The target is a VOC family protein from Weeksellaceae: MITDIIAKLPMRQKGLTLNFYKKLGFTVFGNEFDNYLMLQRDNLQLHFFEFKNLVPDENYGQIYIRTTSIEDLFNTFIENKVAIHPNGHLAEKIWGQKEFSILDPDSNLITFGETLN

The starting binder is an antibody Fv, with heavy and light variable domains: VH: EVQLQESGPSLVKPSQTLSLTCSVTGDSVSTGFWSWIRKFPGNKLEYMGYIDYRGGTFYHPSLKSRISITRDTSKNQYYLQLNSVTTEDTATYYCASDMEIVWGAGTTVTVSS VL: DIVLTQSPATLSVTPGDSVSLSCRASQSVEVALHWYQQKSHESPRLLIKYAKVRDSGIPSRFSGSGSGTDFTLSINSVETEDFGMYFCQQVFTPLRTFGGGTKLEIK

Backbone model:
């Protein structure tokens, strides 16, 4: 029985990544490692590995996060000064999701979605 | 805090190329979305286009044949080139961060013989 | 192109008055609309992002409302520093567009 799947995304500077994801409501958990960052929010984990020489325009790191209250999440992020992807504003999509996207400091693309019912 | 500053000539002759530089501090042009916007006499604003963190561009359809937006990540700058200018290109030109929704101070360019 | 129509073109008021500025889009832009203030010889200043959210440092007398095609910027108890131009911008499409502006001036 598989119990979890956890995304591992690249980061150039651990401190910048931590500060960014704290604005999204993530917190550090467990023991810290020099070149690795483990974050949690709700029942989800997100991990980061150090990649100091990452070129952002070559980064295709992406995750999709489902939520049950996307409008509240969007407004909270904007109030907390989280920049929204300029072509990823909150909108209903033809594939049946309401979505918005953000870019983290290393240009990882984080998309949030809620199923339209 | 992101700050943007335009630089370049204030006077350009018709048929020449208008070239402007945006110098960015407080953020990297290697991330995010970076745009050019102009304000005509009479207060009309026009979004000219952007360059994104992947070097991808979008251009206003009416400018597409003569506009180029490029960047130099080592200098943390991005550029506007507008070819074959006419007096109708006289405007104040702004660079802006579309991620942070912040504008530069603006530079006025007059196209005149 | 999505056309944004701002009204009125000019609004003359006395400090202390409350006012509403209109921005109407030719098609729905959902919530992807920003409001700016621009004073003479200054760059545009972001007031309201995504129709309703005040930018950091913007006084609470500014508020935004609307979605879809009809948007309103409200200023409760106008102060002397509020006089100037106000623009709306849609960011729903890659071709961002602006309204023609409303001039707020002293009566």
């Amino acid at each position: 029985m598989i119990t979890d799947i956890i995304a591992k995304l690249p980061m150039r500077q651990k401190g910048l990544t931590l500060n960014f994801y704290k604005k999204l409501g993530f917190t550090v958990f467990g023991n810290e490692f020099d070149n690795y960052l483990m974050l949690q929010r709700d029942n989800l984990q997100l991990h980061f590995f150090e990649f100091k020489n990452l070129v952002p325009d070559e980064n295709y790191g992406q995750i999709y996060i489902r939520t049950t209250s996307i409008e509240d999440l969007f407004n909270t992020f904007i109030e907390n000064k989280v920049a929204i992807h300029p072509n990823g504003h909150l909108a209903e999509k033809i594939w049946g999701q309401k979505e918005f996207s953000i870019l983290d400091p290393d240009s990882n693309l984080i998309t949030f979605g809620e199923t339209l019912n | 805090e992101v700050q943007l500053q335009e630089s370049g000539p204030s006077l350009v002759k018709p048929s020449q190329t208008l070239s402007l530089t945006c110098s960015v501090t407080g953020d990297s042009v290697s991330t995010g979305f970076w745009s050019w916007i102009r304000k005509f006499p009479g207060n009309k604003l026009e979004y000219m286009g952007y360059i994104d963190y992947r070097g991808g561009t979008f251009y206003h359809p009416s400018l597409k044949s003569r506009i180029s937006i490029t960047r130099d990540t080592s200098k943390n700058q991005y550029y506007l080139q507008l070819n074959s200018v006419t007096t109708e290109d006289t405007a104040t030109y702004y660079c802006a961060s579309d991620m942070e929704i912040v504008w530069g101070a603006g530079t006025t360019v007059t196209v005149s013989s | 192109d999505i056309v944004l129509t701002q009204s009125p073109a000019t609004l003359s008021v006395t400090p202390g008055d409350s006012v509403s500025l209109s921005c109407r889009a030719s098609q729905s832009v959902e919530v992807a609309l920003h409001w700016y203030q621009q004073k003479s010889h200054e760059s545009p200043r972001l007031l309201i992002k995504y129709a309703k959210v005040r930018d950091s440092g913007i006084p609470s007398r500014f508020s935004g409302s609307g979605s879809g095609t009809d948007f309103t910027l409200s200023i409760n108890s106008v102060e002397t520093e509020d006089f100037g131009m106000y623009f709306c911008q849609q960011v729903f499409t890659p071709l961002r567009t602006f309204g023609g502006g409303t001039k707020l001036e002293i009566k």

The site centers on a target loop carrying His85, Pro86, Asn87 and His89, which both antibody chains meet. The heavy chain also reaches target Pro56 to Tyr60 and the strand residues Leu103 and Ser107, while the light chain covers a target helix bearing Phe74 and Ile78. Residues are numbered sequentially along each chain, not by an antibody convention.

All structures and binding effects here are predicted by computer, not measured in a laboratory. Each design is compared with the reference, the best design so far, beginning with the starting Fv.

## Design 1: light Val53

Light Val53, in CDR-L2, rests against target Ile78. What does p.Val53Ile do?

The edit is predicted to be harmless, with no clear gain. Isoleucine keeps Ile78 and also reaches target Asn75, but one extra carbon probably buries too little to matter. The reference stays.

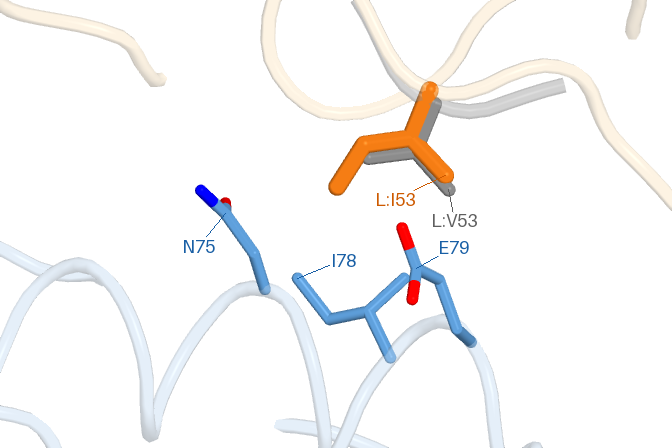
Light p.Val53Ile beside target Asn75, Ile78 and Glu79, with the old side chain gray, the new one orange and target residues blue. The close-ups each come from a single predicted structure, whose polar contacts are dashed; the text follows the consensus of the predictions, so the two can differ.

## Design 2: light Arg96

In CDR-L3, light Arg96 hydrogen-bonds to target Asn87 and the backbone of Pro86. How does p.Arg96Lys fare?

Predicted affinity is about the same, and arginine stays. Lysine only grazes those residues, so the positive charge it preserves may matter more than the hydrogen bonds.

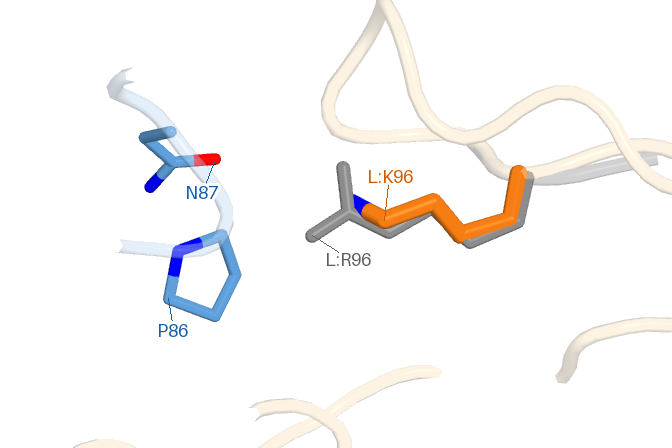
Light p.Arg96Lys with target Pro86 and Asn87.

## Design 3: light Pro94

Light Pro94, also in CDR-L3, only brushes target Asn87. What follows from p.Pro94Asp?

This design comes out behind in the prediction and is dropped. Aspartate gains a hydrogen bond to Asn87, so the contacts do not explain the loss. Holding a short, charged side chain there may cost more than the bond returns.

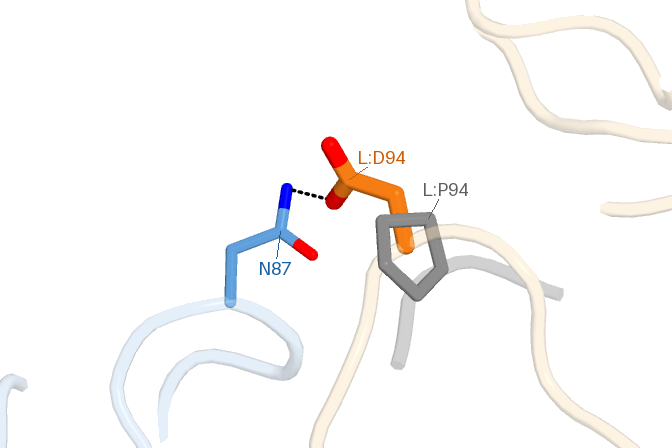
Light p.Pro94Asp with target Asn87.

## Design 4: heavy Asp98

Heavy Asp98, in CDR-H3, lies against target Pro86. What happens with p.Asp98Asn?

The edit is predicted to diminish binding and is not kept. Asparagine still meets Pro86, but heavy Arg54 loses its hydrogen bond to the backbone of target Asp57. Since the shape hardly changes, the missing negative charge is a plausible cause.

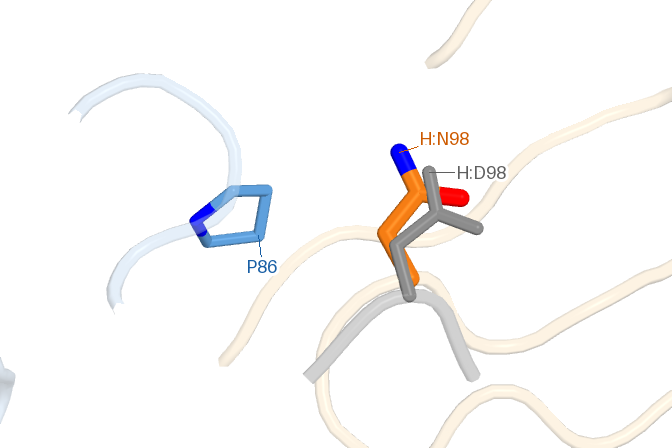
Heavy p.Asp98Asn with target Pro86.

## Design 5: heavy Tyr53

Heavy Tyr53, in CDR-H2, covers target Leu103 and Ser107. How does p.Tyr53His compare?

It draws level in the prediction, leaving the reference in place. Histidine holds Leu103 but gives up Ser107, and heavy Arg54 loses its hydrogen bond to target Tyr60. A smaller ring on Leu103 seems sufficient.

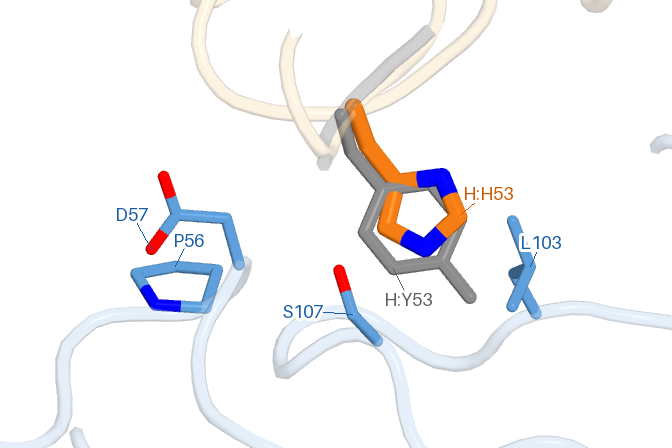
Heavy p.Tyr53His with target Pro56, Asp57, Leu103 and Ser107.

## Design 6: light Pro94

Light Pro94 has just a glancing contact with target Asn87. What does p.Pro94Glu bring?

Predicted affinity is higher, and this design becomes the reference. Glutamate also only skims Asn87, and light Ser56 loses a hydrogen bond to target Lys81, so the contacts leave the gain unexplained. Being longer than aspartate, glutamate may keep its charge better exposed to water.

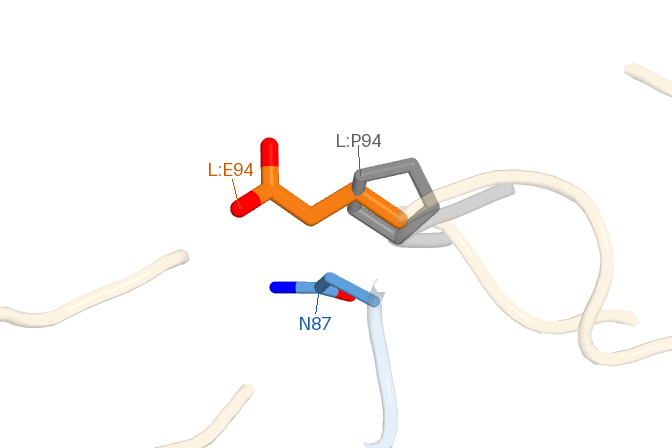
Light p.Pro94Glu with target Asn87.

## Design 7: light Val53

Light Val53 still sits on target Ile78. What is the effect of p.Val53Phe?

The edit is predicted to boost binding and joins light Glu94 in the reference. The ring spreads across target Asn75, Ile78 and Glu79. It likely covers enough of the helix face to pay off where isoleucine does not.

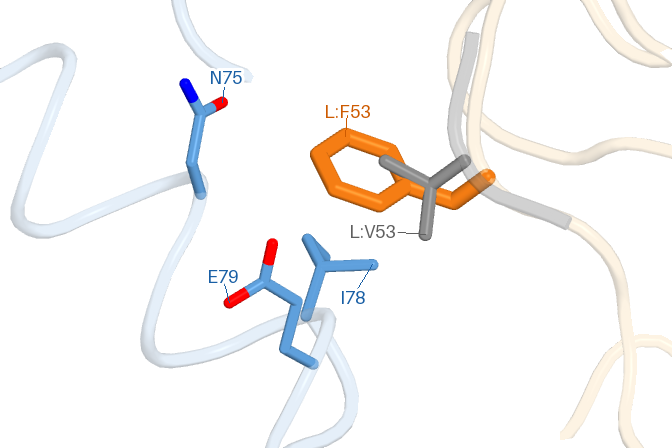
Light p.Val53Phe with target Asn75, Ile78 and Glu79.

## Design 8: heavy Phe33

In CDR-H1, heavy Phe33 presses on target His85 and Pro86. What comes of p.Phe33Tyr?

The edit is predicted to be harmful, so phenylalanine stays. Tyrosine touches the same residues and gains no hydrogen bond to the target. Its hydroxyl may be crowded or buried without a partner.

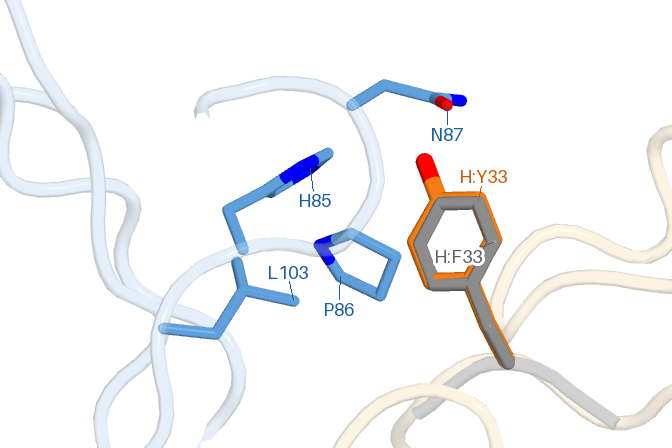
Heavy p.Phe33Tyr with target His85, Pro86, Asn87 and Leu103.

## Design 9: light Phe92

In the current reference, light Phe92 of CDR-L3 lies against target His89 and hydrogen-bonds to it through its own backbone. How does p.Phe92Tyr perform?

Predicted affinity hardly moves, and the reference stands. Tyrosine loses the His89 contacts and only brushes target Ala91, suggesting that those contacts contribute little.

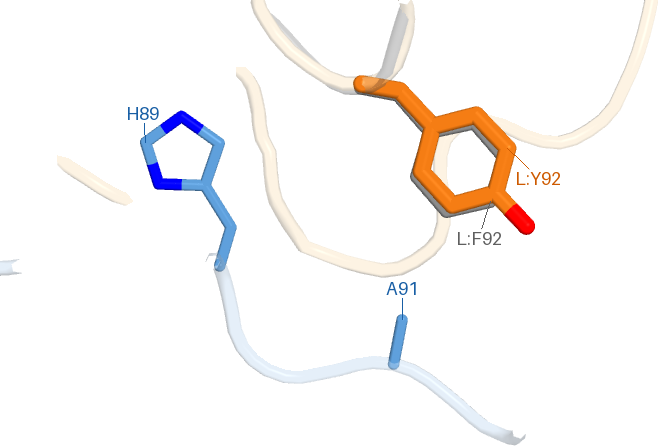
Light p.Phe92Tyr with target His89 and Ala91.

## Design 10: heavy Arg54

Heavy Arg54, in CDR-H2, hydrogen-bonds to the backbone of target Asp57 and Asn59, and both bonds to and leans on Tyr60. What does p.Arg54Val do?

It comes out behind in the prediction and is set aside. Valine merely rests on Asp57. Short and unable to donate side-chain hydrogen bonds, it probably cannot replace arginine's polar network.

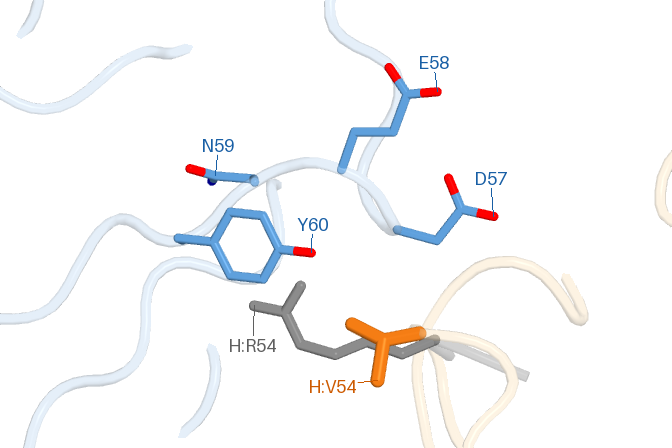
Heavy p.Arg54Val with target Asp57, Glu58, Asn59 and Tyr60.

## Design 11: heavy Asp98

Heavy Asp98 contacts target Pro86 as before. How does p.Asp98Asn behave now that the reference carries light Phe53 and Glu94?

Predicted affinity is far lower, and the edit is again discarded. The Pro86 contact survives, so packing does not account for the drop. A second loss, on a different background, strengthens the case for negative charge here.

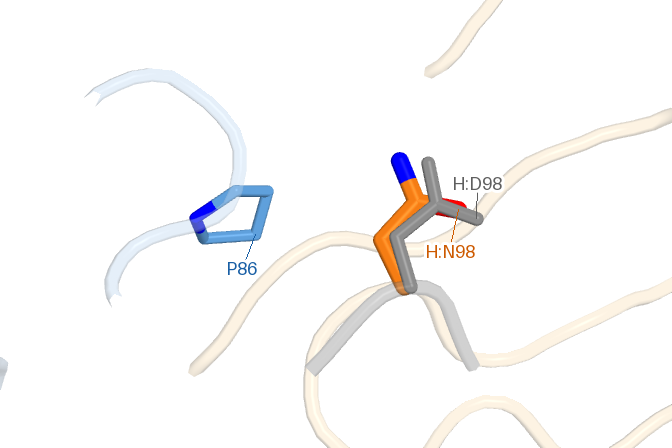
Heavy p.Asp98Asn beside target Pro86.

## Design 12: heavy Asp98

What if heavy Asp98, next to target Pro86, receives the nonpolar edit p.Asp98Val?

This is predicted to diminish binding, and aspartate stays. Valine still touches Pro86, and heavy Tyr53 picks up target Pro56. Hydrophobic contact apparently cannot substitute for the carboxylate.

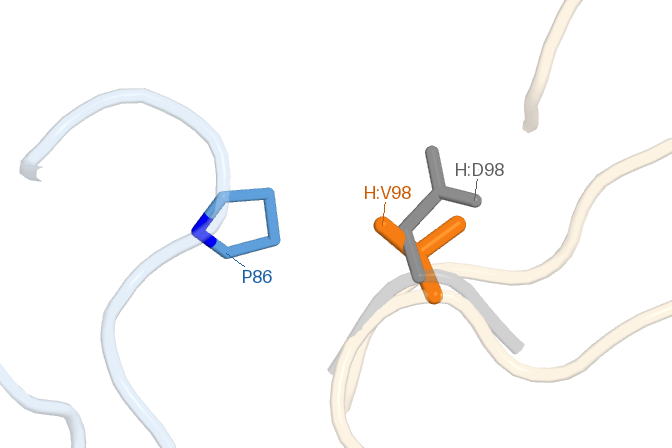
Heavy p.Asp98Val with target Pro86.

## Design 13: light Phe92

Light Phe92 meets target His89 through packing and a backbone hydrogen bond. What does p.Phe92Leu change?

The edit is predicted to be harmless but is not carried forward. Leucine leaves His89 and just grazes target Ala91, while light Arg96 settles against target Pro86. An aromatic ring seems optional here.

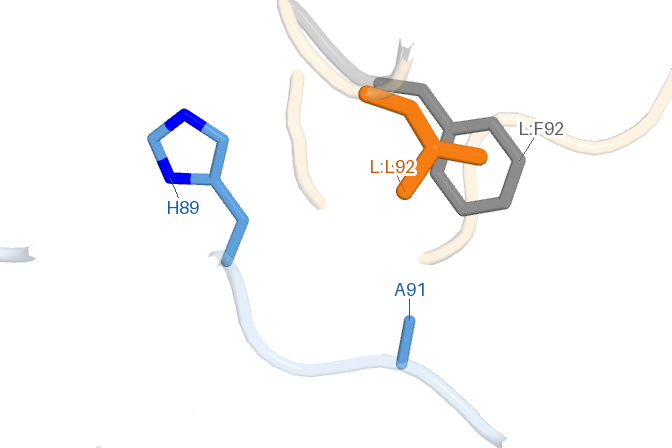
Light p.Phe92Leu with target His89 and Ala91.

## Design 14: light Phe92

How does the polar edit p.Phe92Asn fare in place of light Phe92, which lies against target His89?

The prediction is again roughly a tie, and the reference holds. Asparagine only skims target His89 and Ala91, and light Glu30 loses a hydrogen bond to the backbone of target Glu92. With aromatic, aliphatic and polar residues all tolerated, this side chain probably bears little load.

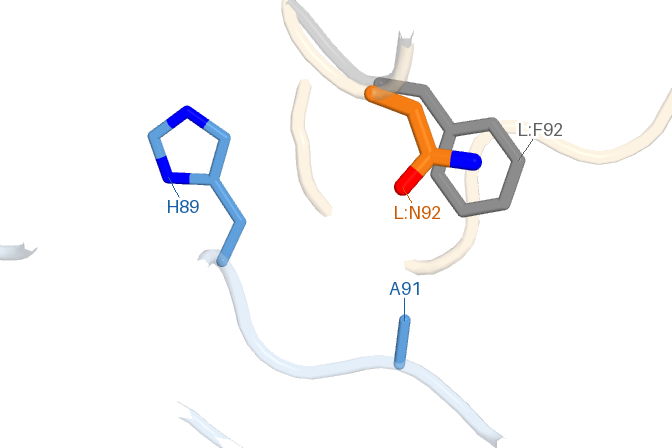
Light p.Phe92Asn with target His89 and Ala91.

## Design 15: light Phe53

Light Phe53 spans target Asn75, Ile78 and Glu79. What results from p.Phe53Asp?

The design comes out far behind in the prediction and is dropped. Aspartate retains only Ile78. It likely suffers both from lost coverage and from placing a negative charge against a hydrophobic residue, near acidic Glu79.

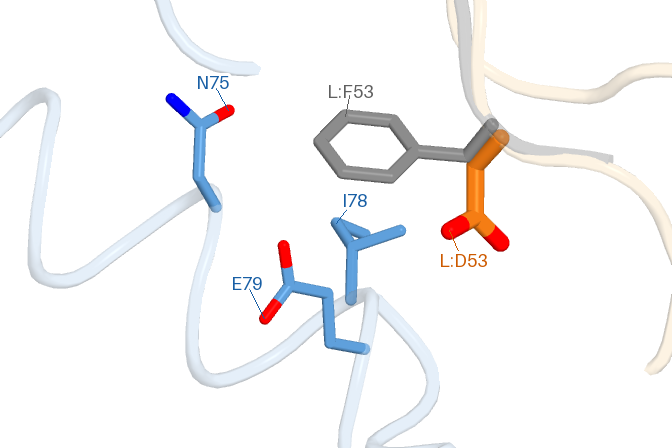
Light p.Phe53Asp with target Asn75, Ile78 and Glu79.

## Design 16: light Arg96

Light Arg96 donates hydrogen bonds to target Asn87 and the Pro86 backbone. What does the charge reversal p.Arg96Glu do?

The edit is predicted to be harmful, and arginine remains. Glutamate has no stable target contact, although light Val31 gains target Phe74 and light Phe92 gains target Ala91. Lysine also loses the hydrogen bonds yet draws level, so charge is the likelier explanation.

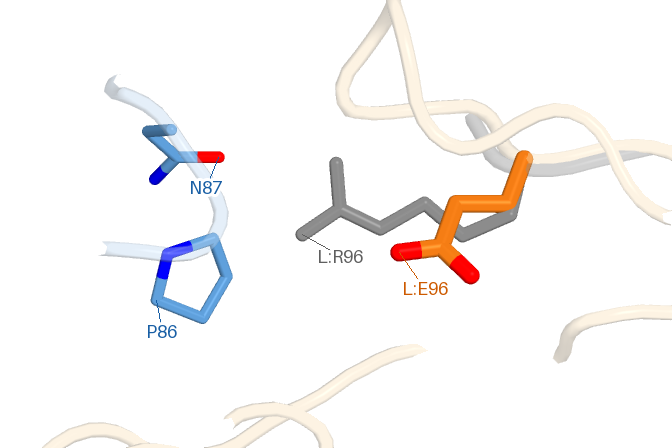
Light p.Arg96Glu with target Pro86 and Asn87.

## Design 17: heavy Asp98

Heavy Asp98 remains against target Pro86. How does p.Asp98Glu turn out?

The edit is predicted to be helpful and enters the reference. Glutamate touches the same proline, so no new contact explains the gain. Unlike asparagine and valine, it keeps the negative charge, and its extra length may position that charge better.

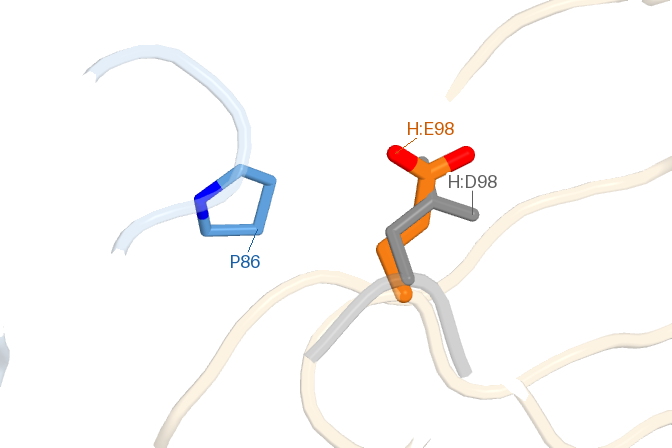
Heavy p.Asp98Glu with target Pro86.

## Design 18: heavy Arg54

Heavy Arg54 now lies along target Asp57 and Tyr60 and hydrogen-bonds to the Asn59 backbone. What happens with p.Arg54Ile?

Predicted affinity is lower, so the reference is unchanged. Like valine, isoleucine keeps only Asp57. A branched hydrocarbon seems a poor match for this polar, acidic stretch.

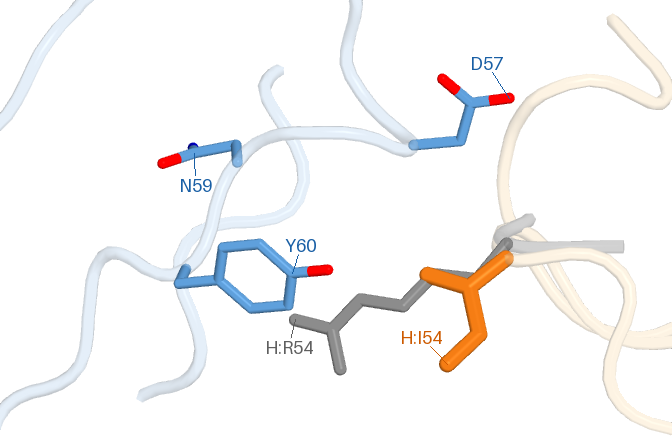
Heavy p.Arg54Ile with target Asp57, Asn59 and Tyr60.

## What this target wants

The best design overall is design 17, combining heavy p.Asp98Glu with light p.Val53Phe/p.Pro94Glu. It comes out far ahead of the start in the prediction, with a confidently modelled interface.

Its sequence is: VH: EVQLQESGPSLVKPSQTLSLTCSVTGDSVSTGFWSWIRKFPGNKLEYMGYIDYRGGTFYHPSLKSRISITRDTSKNQYYLQLNSVTTEDTATYYCASEMEIVWGAGTTVTVSS VL: DIVLTQSPATLSVTPGDSVSLSCRASQSVEVALHWYQQKSHESPRLLIKYAKFRDSGIPSRFSGSGSGTDFTLSINSVETEDFGMYFCQQVFTELRTFGGGTKLEIK

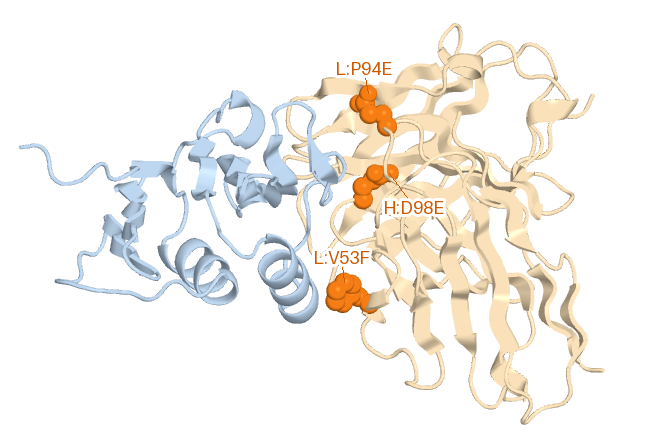
The whole final complex, with the target pale blue, the binder pale orange and the side chains that differ from the start as orange spheres.

Around target Pro86 and Asn87, the predictions favor phenylalanine over tyrosine at heavy 33, an acid at heavy 98, preferably glutamate, and a positive residue at light 96. They also favor glutamate at light 94, although its contacts do not show why. On the target helix, they favor a broad aromatic ring at light 53, covering Asn75, Ile78 and Glu79. Toward target Asp57 to Tyr60, they favor the long, hydrogen-bonding arginine at heavy 54.

Heavy 53 accepts tyrosine or histidine on target Leu103, and light 92 tolerates every replacement tried. Heavy Tyr50, Arg71 and Met99 and light Tyr50 also contact the target in the model, but are untested.

The predictions argue against neutral residues at heavy 98, branched hydrophobic ones at heavy 54, aspartate at light 53 or 94, and reversing the charge at light 96.